# Reading an antibody interface on peptidylprolyl isomerase

A phenylalanine in a loop of our target, peptidylprolyl isomerase, sits where both chains of an antibody Fv meet it. All structures and outcomes here are computational predictions about that interface, not measurements.

Target: MGVNVQHHQEGSGPQPQPGQTVTIEYTGFLKDTSAPESKGKQFDSSVGRGDFVTRIGVGQVIKGWDEGVTQMKVGGKATLDISPDYGYGARGFPGHIPPNADLIFDVHLKAVQ

Starting Fv: VH: QVQLQESGPGLVKPSETLSLTCTVSGFSSTEPIDHWVRQAPGKGLEWLGVIDYDDNTVYNTPFTSRLTISVDTSKNQFSLKLSSVTAADTAVYYCAREEDFAFQHWGQGTLVTVSS VL: EIVLTQSPDFQSVTPKEKVTITCRASQSFRNILHWYQQKPDQSPKLLIKHVSQLVSGIPSRFSGSGSGTDFTLTINSLEAEDAATYYCQQVIPSSYTFGQGTKLEIK

Modelled complex:
């Protein structure tokens, strides 16, 4: 239960603190353990739309991001493996995220302010 | 090309169930995401709820105890039932189809009046 | 709970003027915010999706901007046909919330 952070590149910049604004490039997948890297259907991505800017650690994103991204450093790349209770829960996001879905996010933390 | 059309009774008595159907034509989607929205006379838009192609629903919080949205894919239809209605439920009811999180396609709306 | 507050509620406007309508959300979520236009006795029409993406067929005098919790719809040279009520909408998993609306009338 929760978020597992697998670092692929541990950036050299600052680590975000709760309440700070981060700039992130991300791609999100439904978790599918039968697929390579457990990456099932892609449900969203910032690639091609511009980076995502948000406050972190304050409940403005799913809990898996709040706890996972604050473990990264600027410049870092990681994969977040997120359980449903840290994601979209039993409600899901109809047509986008099924109820009780585990999620896989590839995240590139580009900046913190 | 996608067209939505609301249908159902225009008059419903207090305490009864308001029931509407939205029929979708033009373009068939394998993963439709469909919504009901209402607008009381002279007031703003109020989102009621959503249903997806796997019958997953989310309802706006004030309606969770009274609202049922269902889909009949064999007829390209989805429906609304709102129980225990009062005069406050008098509104124009719209069905809408979501594309990319936004309501790209709307029905023309149907007025439902709740009155004795 | 998401609350979207639009400003102003009503504005009487002159053709060819620049008009700005604001939308403030009680919380931020992925910048999934849209603008709709509704003329009397008509269904709403999508104008702008995802803050700033102009929908195909919508005149280029319409634009959107903002991020986080503060968003703006701009009409850069108002035309008489733009008299309508405008709604912002924020999307989160539990709600597709609309603002209360901004009515524009021609002077």
């Amino acid at each position: 239960m929760g978020v597992n952070v697998q670092h692929h590149q541990e950036g050299s910049g600052p680590q975000p603190q709760p309440g700070q604004t981060v700039t992130i490039e991300y791609t999100g997948f439904l978790k599918d353990t039968s697929a390579p890297e457990s990456k099932g259907k892609q449900f969203d991505s910032s690639v091609g739309r511009g980076d995502f800017v948000t406050r972190i650690g304050v409940g403005q994103v799913i809990k898996g991001w709040d706890e996972g991204v604050t473990q990264m450093k600027v410049g870092g790349k990681a994969t977040l493996d997120i359980s449903p209770d840290y994601g979209y829960g039993a409600r899901g996001f109809p047509g986008h995220i099924p109820p009780n879905a585990d999620l896989i996010f590839d995240v590139h933390l580009k900046a913190v302010q | 090309q996608v067209q939505l059309q609301e249908s159902g009774p225009g008059l419903v008595k207090p305490s009864e169930t308001l029931s509407l159907t939205c029929t979708v034509s033009g373009f068939s989607s394998t993963e439709p995401i469909d919504h009901w929205v209402r607008q009381a006379p002279g007031k703003g838009l109020e989102w009621l709820g959503v249903i997806d192609y796997d019958d997953n629903t989310v309802y706006n919080t004030p309606f969770t105890s009274r609202l049922t949205i269902s889909v009949d894919t064999s007829k390209n239809q989805f429906s609304l039932k709102l129980s225990s209605v009062t005069a406050a439920d008098t509104a124009v009811y719209y069905c809408a189809r979501e594309e990319d999180f936004a309501f790209q396609h709307w029905g023309q709306g149907t007025l439902v009046t709740v009155s004795s | 709970e998401i609350v979207l507050t639009q400003s102003p509620d009503f504005q009487s406007v002159t053709p060819k003027e620049k008009v700005t309508i604001t939308c403030r959300a009680s919380q931020s979520f992925r910048n999934i915010l849209h603008w709709y236009q509704q003329k009397p006795d008509q269904s709403p029409k999508l104008l702008i999706k995802h803050v700033s993406q102009l929908v195909s067929g919508i005149p280029s005098r319409f634009s959107g901007s903002g991020s986080g919790t503060d968003f703006t719809l701009t009409i850069n040279s108002l035309e008489a046909e733009d008299a309508a009520t405008y709604y912002c909408q924020q999307v989160i998993p539990s709600s597709y919330t609309f603002g209360q609306g901004t009515k524009l009338e021609i002077k």

Numbering is sequential along each chain. Binder residues are marked heavy or light; all others, including that phenylalanine, Phe93, belong to the target. Each variant is built on and compared with the reference, the best design so far.

## Around Gly95 and Asp44

We begin with heavy I33W + light R30N. Heavy Ile33, in CDR-H1, rests against Gly95 and His96; light Arg30, in CDR-L1, forms a salt bridge with Asp44 and touches Phe52. The predicted outcome for binding is a steep decline. The complex cannot be modelled reliably, so losing those contacts is only a possible explanation.

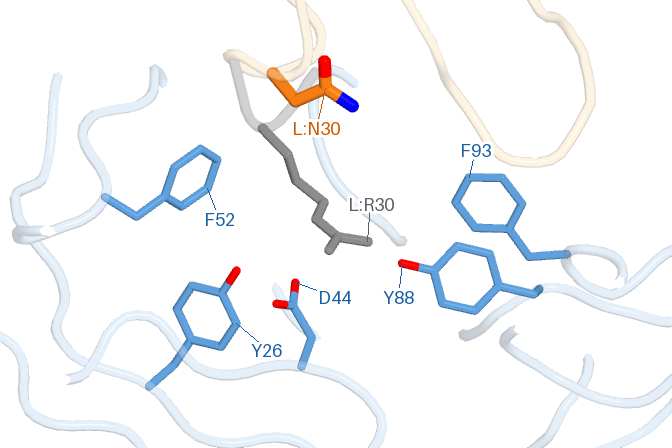
Light R30N near Asp44 and Phe52, laid onto the reference pose, with the old side chain gray, the new one orange and target residues blue. Only one of the repeated predictions is pictured each time, with dashes for its possible hydrogen bonds; the discussion ignores those that don't recur across predictions.

Consider heavy D55E + V58L, in CDR-H2. Heavy Asp55 has no lasting contact, while heavy Val58 touches Arg91 and Pro94. Predicted call: little effect on binding. The glutamate stays unengaged and the leucine keeps only Pro94. Light Ser94 also leaves Arg91, suggesting that this arginine contributes little.

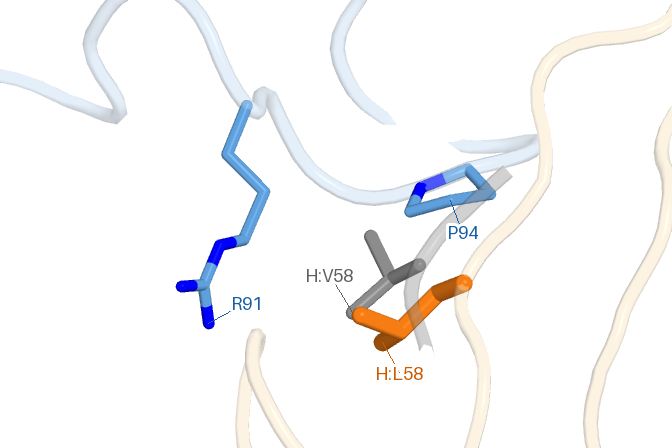
Heavy V58L beside Arg91 and Pro94.

Heavy I33N + light Y96F replaces the isoleucine over Gly95 and His96 and a CDR-L3 tyrosine against Phe93. My read of the prediction: probably a large loss in affinity. The new phenylalanine keeps Phe93; the asparagine hydrogen-bonds to the Gly95 backbone but leaves His96. Lost nonpolar packing, the missing tyrosine hydroxyl, or their combination could be responsible.

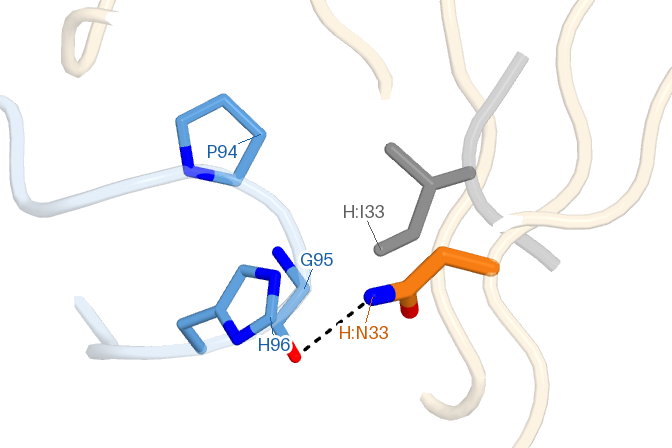
Heavy I33N beside Pro94, Gly95 and His96.

## CDR-L1 and its neighbours

In light F29M + I32K, the outgoing phenylalanine lies against Tyr88 and the isoleucine has no consistent partner. Computed verdict: a gain, making this the reference. Light Lys32 forms a salt bridge with Asp44, while light Met29 only grazes Phe52. Elsewhere, heavy Asp100 pairs with Arg49, and light-chain contacts with Gln60 and Arg91 lapse. Better charge matching is the likely benefit, although neither replacement is tested alone.

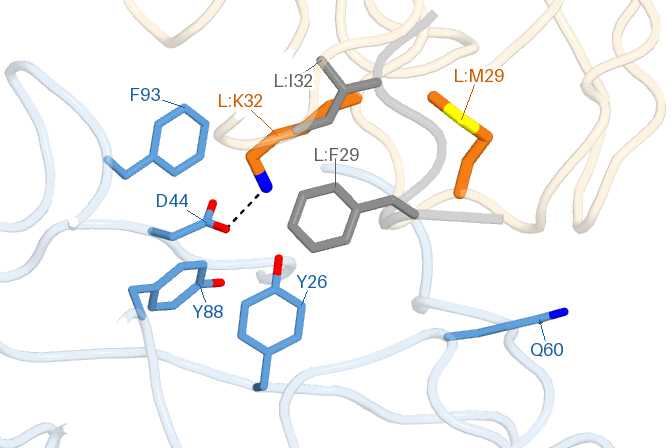
Light F29M + I32K with Tyr26, Asp44 and Tyr88.

The next change is heavy V58A + light R30G. The valine touches Arg91 and Pro94; the arginine now leans on Phe52 and hydrogen-bonds to Tyr88. The predicted outcome is an improvement, and this becomes the reference. Heavy Ala58 retains Pro94, light Gly30 merely skims Phe52 and Val53, and light Val91 leaves Phe93. These contacts do not explain the gain. Perhaps, with light Lys32 serving Asp44, the arginine is dispensable and glycine lets the loop relax.

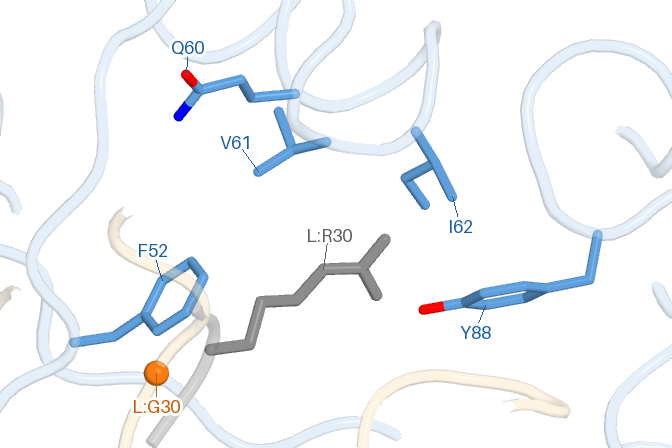
Light R30G near Phe52, Gln60 and Tyr88.

Now take light K32N + I92T. The lysine pairs with Asp44 and hydrogen-bonds to Tyr26, both on target strands; the CDR-L3 isoleucine just brushes Phe93. Predicted call: reduced binding. The threonine remains marginal, the asparagine scarcely reaches Asp44, and light Ser28 loses a hydrogen bond to the Val53 backbone. A short, neutral amide probably cannot do the work of a long, charged lysine.

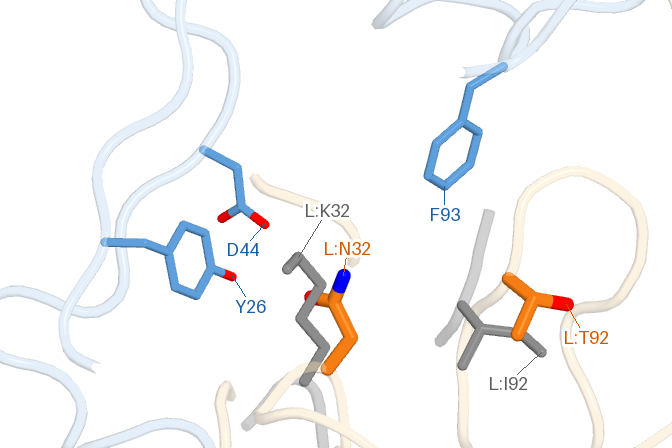
Light K32N + I92T with Tyr26, Asp44 and Phe93.

Light K32Y + S94Y replaces the same lysine and a CDR-L3 serine that hydrogen-bonds to the Gly92 backbone. I read the prediction as a probable loss in affinity. Light Tyr94 keeps that bond and adds packing against Arg91, Gly92 and Pro94. Light Tyr32 hydrogen-bonds to Asp44, but the salt bridge disappears, as does one between heavy Glu31 and Lys41. Extra packing apparently fails to repay the lost charge pairs.

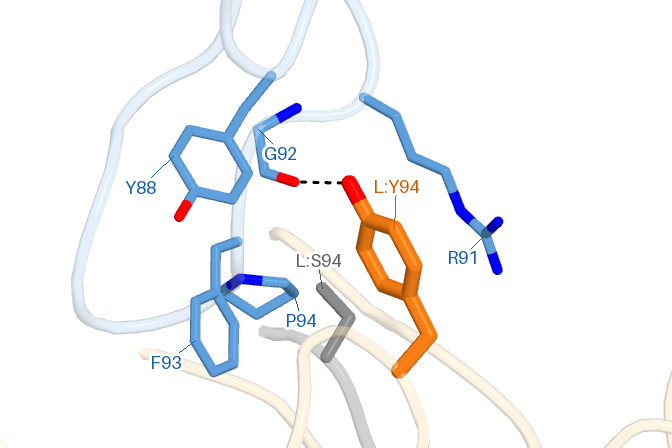
Light S94Y beside Arg91, Gly92 and Pro94.

## CDR-H2 and the Pro94 loop

In heavy D52Q + light N31Y, the original aspartate covers Pro94 and Gly95 and hydrogen-bonds to the latter's backbone. The asparagine sits loosely among Tyr26, Ser46, Arg49, Gly50 and Phe52. Computed verdict: a large loss. Light Tyr31 settles against Phe52 and Val61, and heavy Gln52 keeps the backbone bond. However, it and heavy Val50 lose Pro94, heavy Asn56 loses Pro99, and light Lys32 approaches the similarly charged Arg49. Both looser packing and repulsion may contribute.

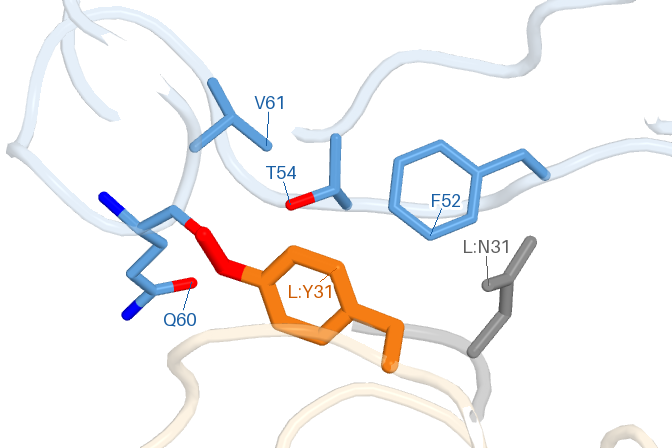
Light N31Y near Phe52 and Val61, with the reference binder laid onto the new pose.

Another change is heavy I33M + Y53W. The isoleucine contacts Gly95 and His96, while the tyrosine hardly reaches Gly95. The modelled outcome is a sharp decline in binding. Methionine preserves both contacts and tryptophan finds no stable partner. Heavy Val50 and heavy Asp52 lose Pro94, and the aspartate's bond to Gly95 breaks, so the new shapes may displace their neighbours.

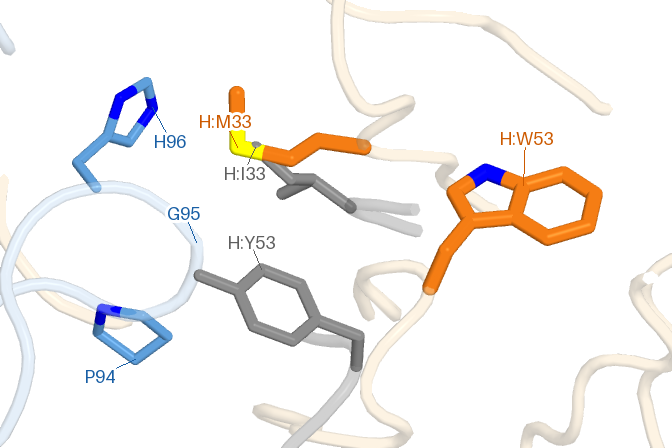
Heavy I33M + Y53W with Pro94, Gly95 and His96.

Look next at heavy T57L + light I92Y, whose original residues only graze Pro94 and Phe93, respectively. Predicted call: binding about unchanged. Both new side chains stay peripheral, which may explain the tolerance. The Lys41 salt bridge and the contact of heavy Ile33 with His96 lapse without evident cost.

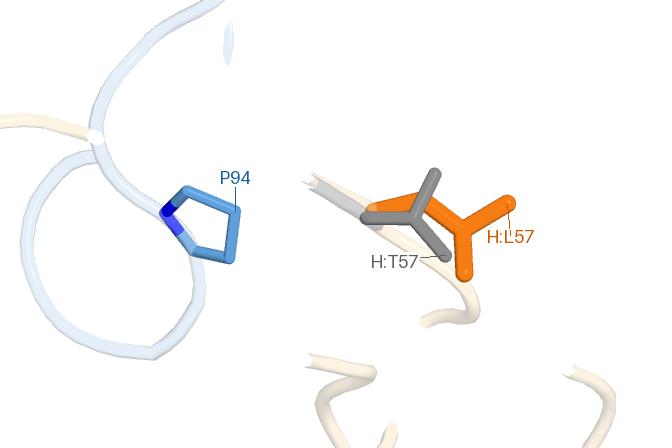
Heavy T57L beside Pro94.

## The light chain from Arg49 to Tyr88

Light H50G + I92L removes a CDR-L2 histidine that lies against Arg49 and hydrogen-bonds to it, and varies the isoleucine at the edge of Phe93. My read: probably no real difference in predicted affinity. Glycine makes no lasting contact, leucine remains marginal, and light Val91 regains Phe93. The histidine seems dispensable, perhaps because heavy Asp100 also engages Arg49.

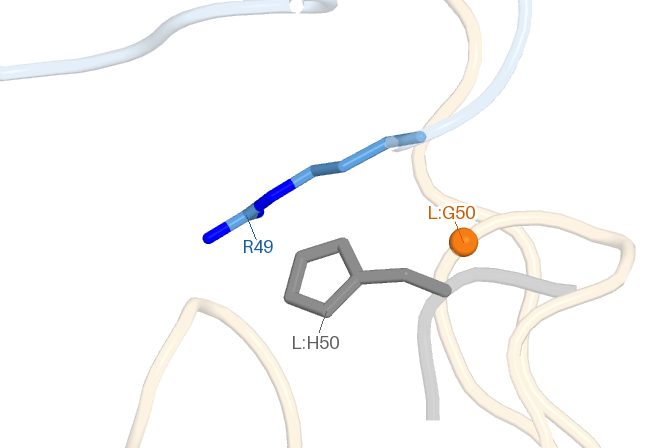
Light H50G beside Arg49.

Heavy I33N + light P93F replaces the isoleucine on Gly95 and His96 and a CDR-L3 proline against Tyr88 and Phe93. Computed verdict: neutral. Heavy Asn33 touches Gly95 and hydrogen-bonds to the Pro94 backbone, while light Phe93 reaches Gln60, Val61, Ile62 and Tyr88. This largely hydrophobic patch might offset a cost of the asparagine; alternatively, the earlier loss with heavy I33N may owe more to light Y96F.

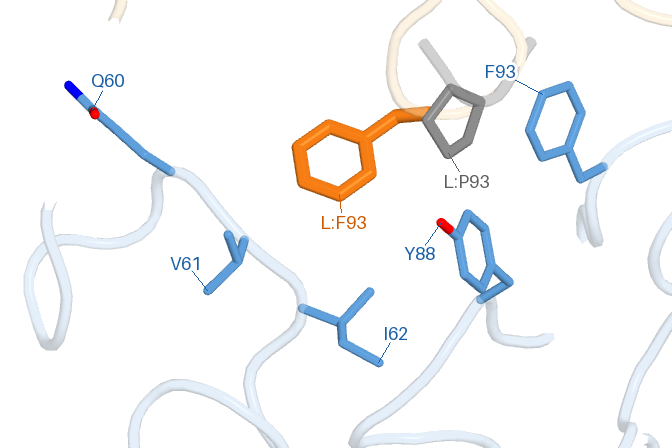
Light P93F among target residues Gln60, Val61, Ile62, Tyr88 and Phe93.

The binder next receives light K32Y + I92N, replacing the lysine that holds Asp44 and Tyr26 and the isoleucine bordering Phe93. The predicted outcome is a decline. The asparagine stays peripheral, and the tyrosine again meets Asp44 with a hydrogen bond and packing. Every variant that removes this lysine fares worse, whatever accompanies it, which points to its charge.

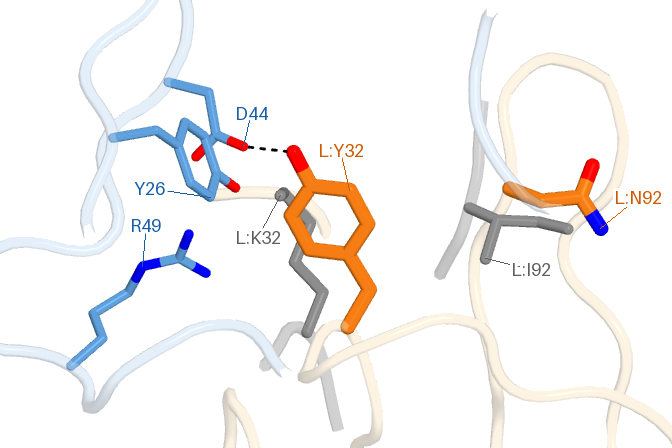
Light K32Y + I92N with Tyr26, Asp44 and Arg49.

## CDR-H3 and CDR-L3 around Phe93 and His96

Consider heavy E98S + light Y96L. The CDR-H3 glutamate hydrogen-bonds to His96, and the tyrosine rests on Phe93. Predicted call: greatly reduced binding. Neither new residue holds a contact, and several heavy-chain contacts along this target loop rearrange. Both side chains are probably too short, though their shares of the loss cannot be separated.

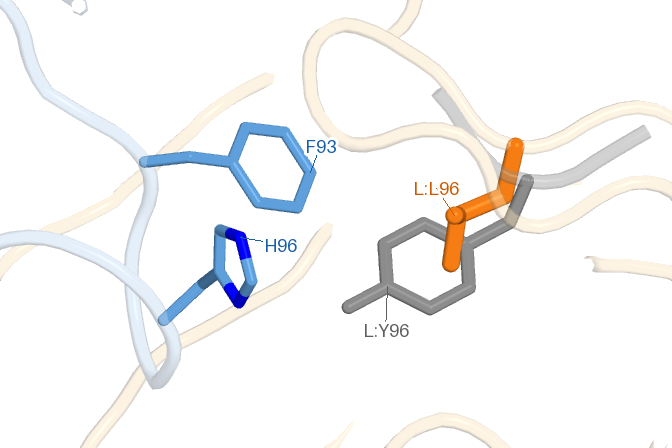
Light Y96L beside target Phe93 and His96.

Heavy I33Q + F101K changes the isoleucine over Gly95 and His96 and a CDR-H3 phenylalanine touching Asp44, Phe93 and His96. My read of the prediction: probably a severe loss in affinity. No trustworthy pose emerges, so the new contacts are unknown. Plausibly, flexible polar side chains are poor substitutes for nonpolar ones against these rings.

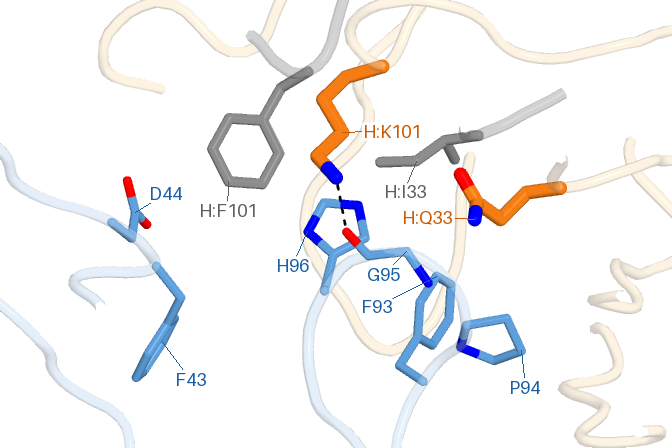
Heavy I33Q + F101K with Asp44, Phe93, Gly95 and His96.

In light M29I + S94T, the outgoing methionine brushes Phe52 and Gln60, and the serine bonds to the Gly92 backbone. Computed verdict: neutral. Isoleucine has no regular partner, while threonine exchanges the hydrogen bond for contact with Phe93, possibly an even trade.

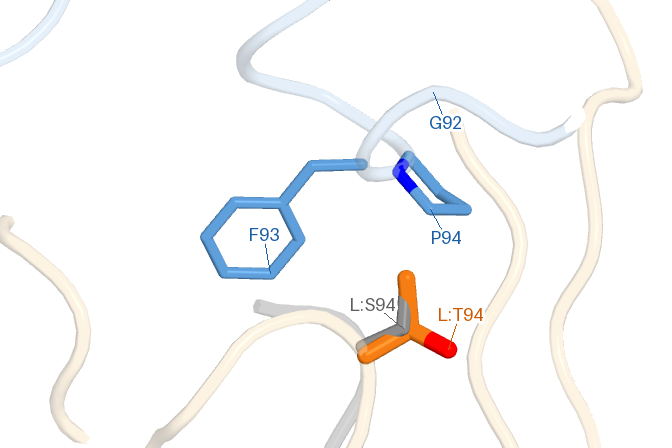
Light S94T beside Gly92, Phe93 and Pro94.

## The whole interface

The best design carries heavy V58A and light F29M + R30G + I32K. It is predicted to bind far better than the starting Fv, with a confidently modelled interface.

Final Fv: VH: QVQLQESGPGLVKPSETLSLTCTVSGFSSTEPIDHWVRQAPGKGLEWLGVIDYDDNTAYNTPFTSRLTISVDTSKNQFSLKLSSVTAADTAVYYCAREEDFAFQHWGQGTLVTVSS VL: EIVLTQSPDFQSVTPKEKVTITCRASQSMGNKLHWYQQKPDQSPKLLIKHVSQLVSGIPSRFSGSGSGTDFTLTINSLEAEDAATYYCQQVIPSSYTFGQGTKLEIK

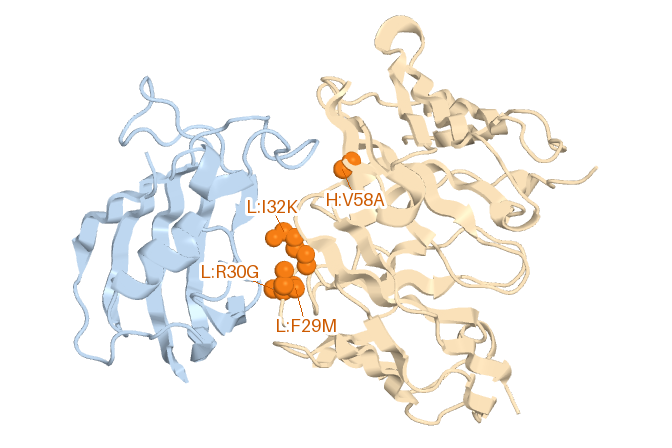
The final complex, with the target pale blue, the binder pale orange and side chains that differ from the start as orange spheres.

The predictions favor a close fit around the target loop from Phe93 to His96. Keep aromatic rings at heavy 101 and light 96, a glutamate at heavy 98 to reach His96, and the compact heavy Ile33, Val50 and Asp52 along Pro94 and Gly95. Because the replacements come in pairs, these individual roles remain inferences.

They also favor complementary charges, chiefly lysine at light 32 facing Asp44, accompanied by heavy Asp100 facing Arg49. With that lysine present, small residues suit light 30 and heavy 58, while heavy 55 and 57 and light 50 and 92 appear tolerant. Avoid neutralizing light 32, shortening the side chains that meet Phe93 and His96, or crowding the heavy chain against Gly95.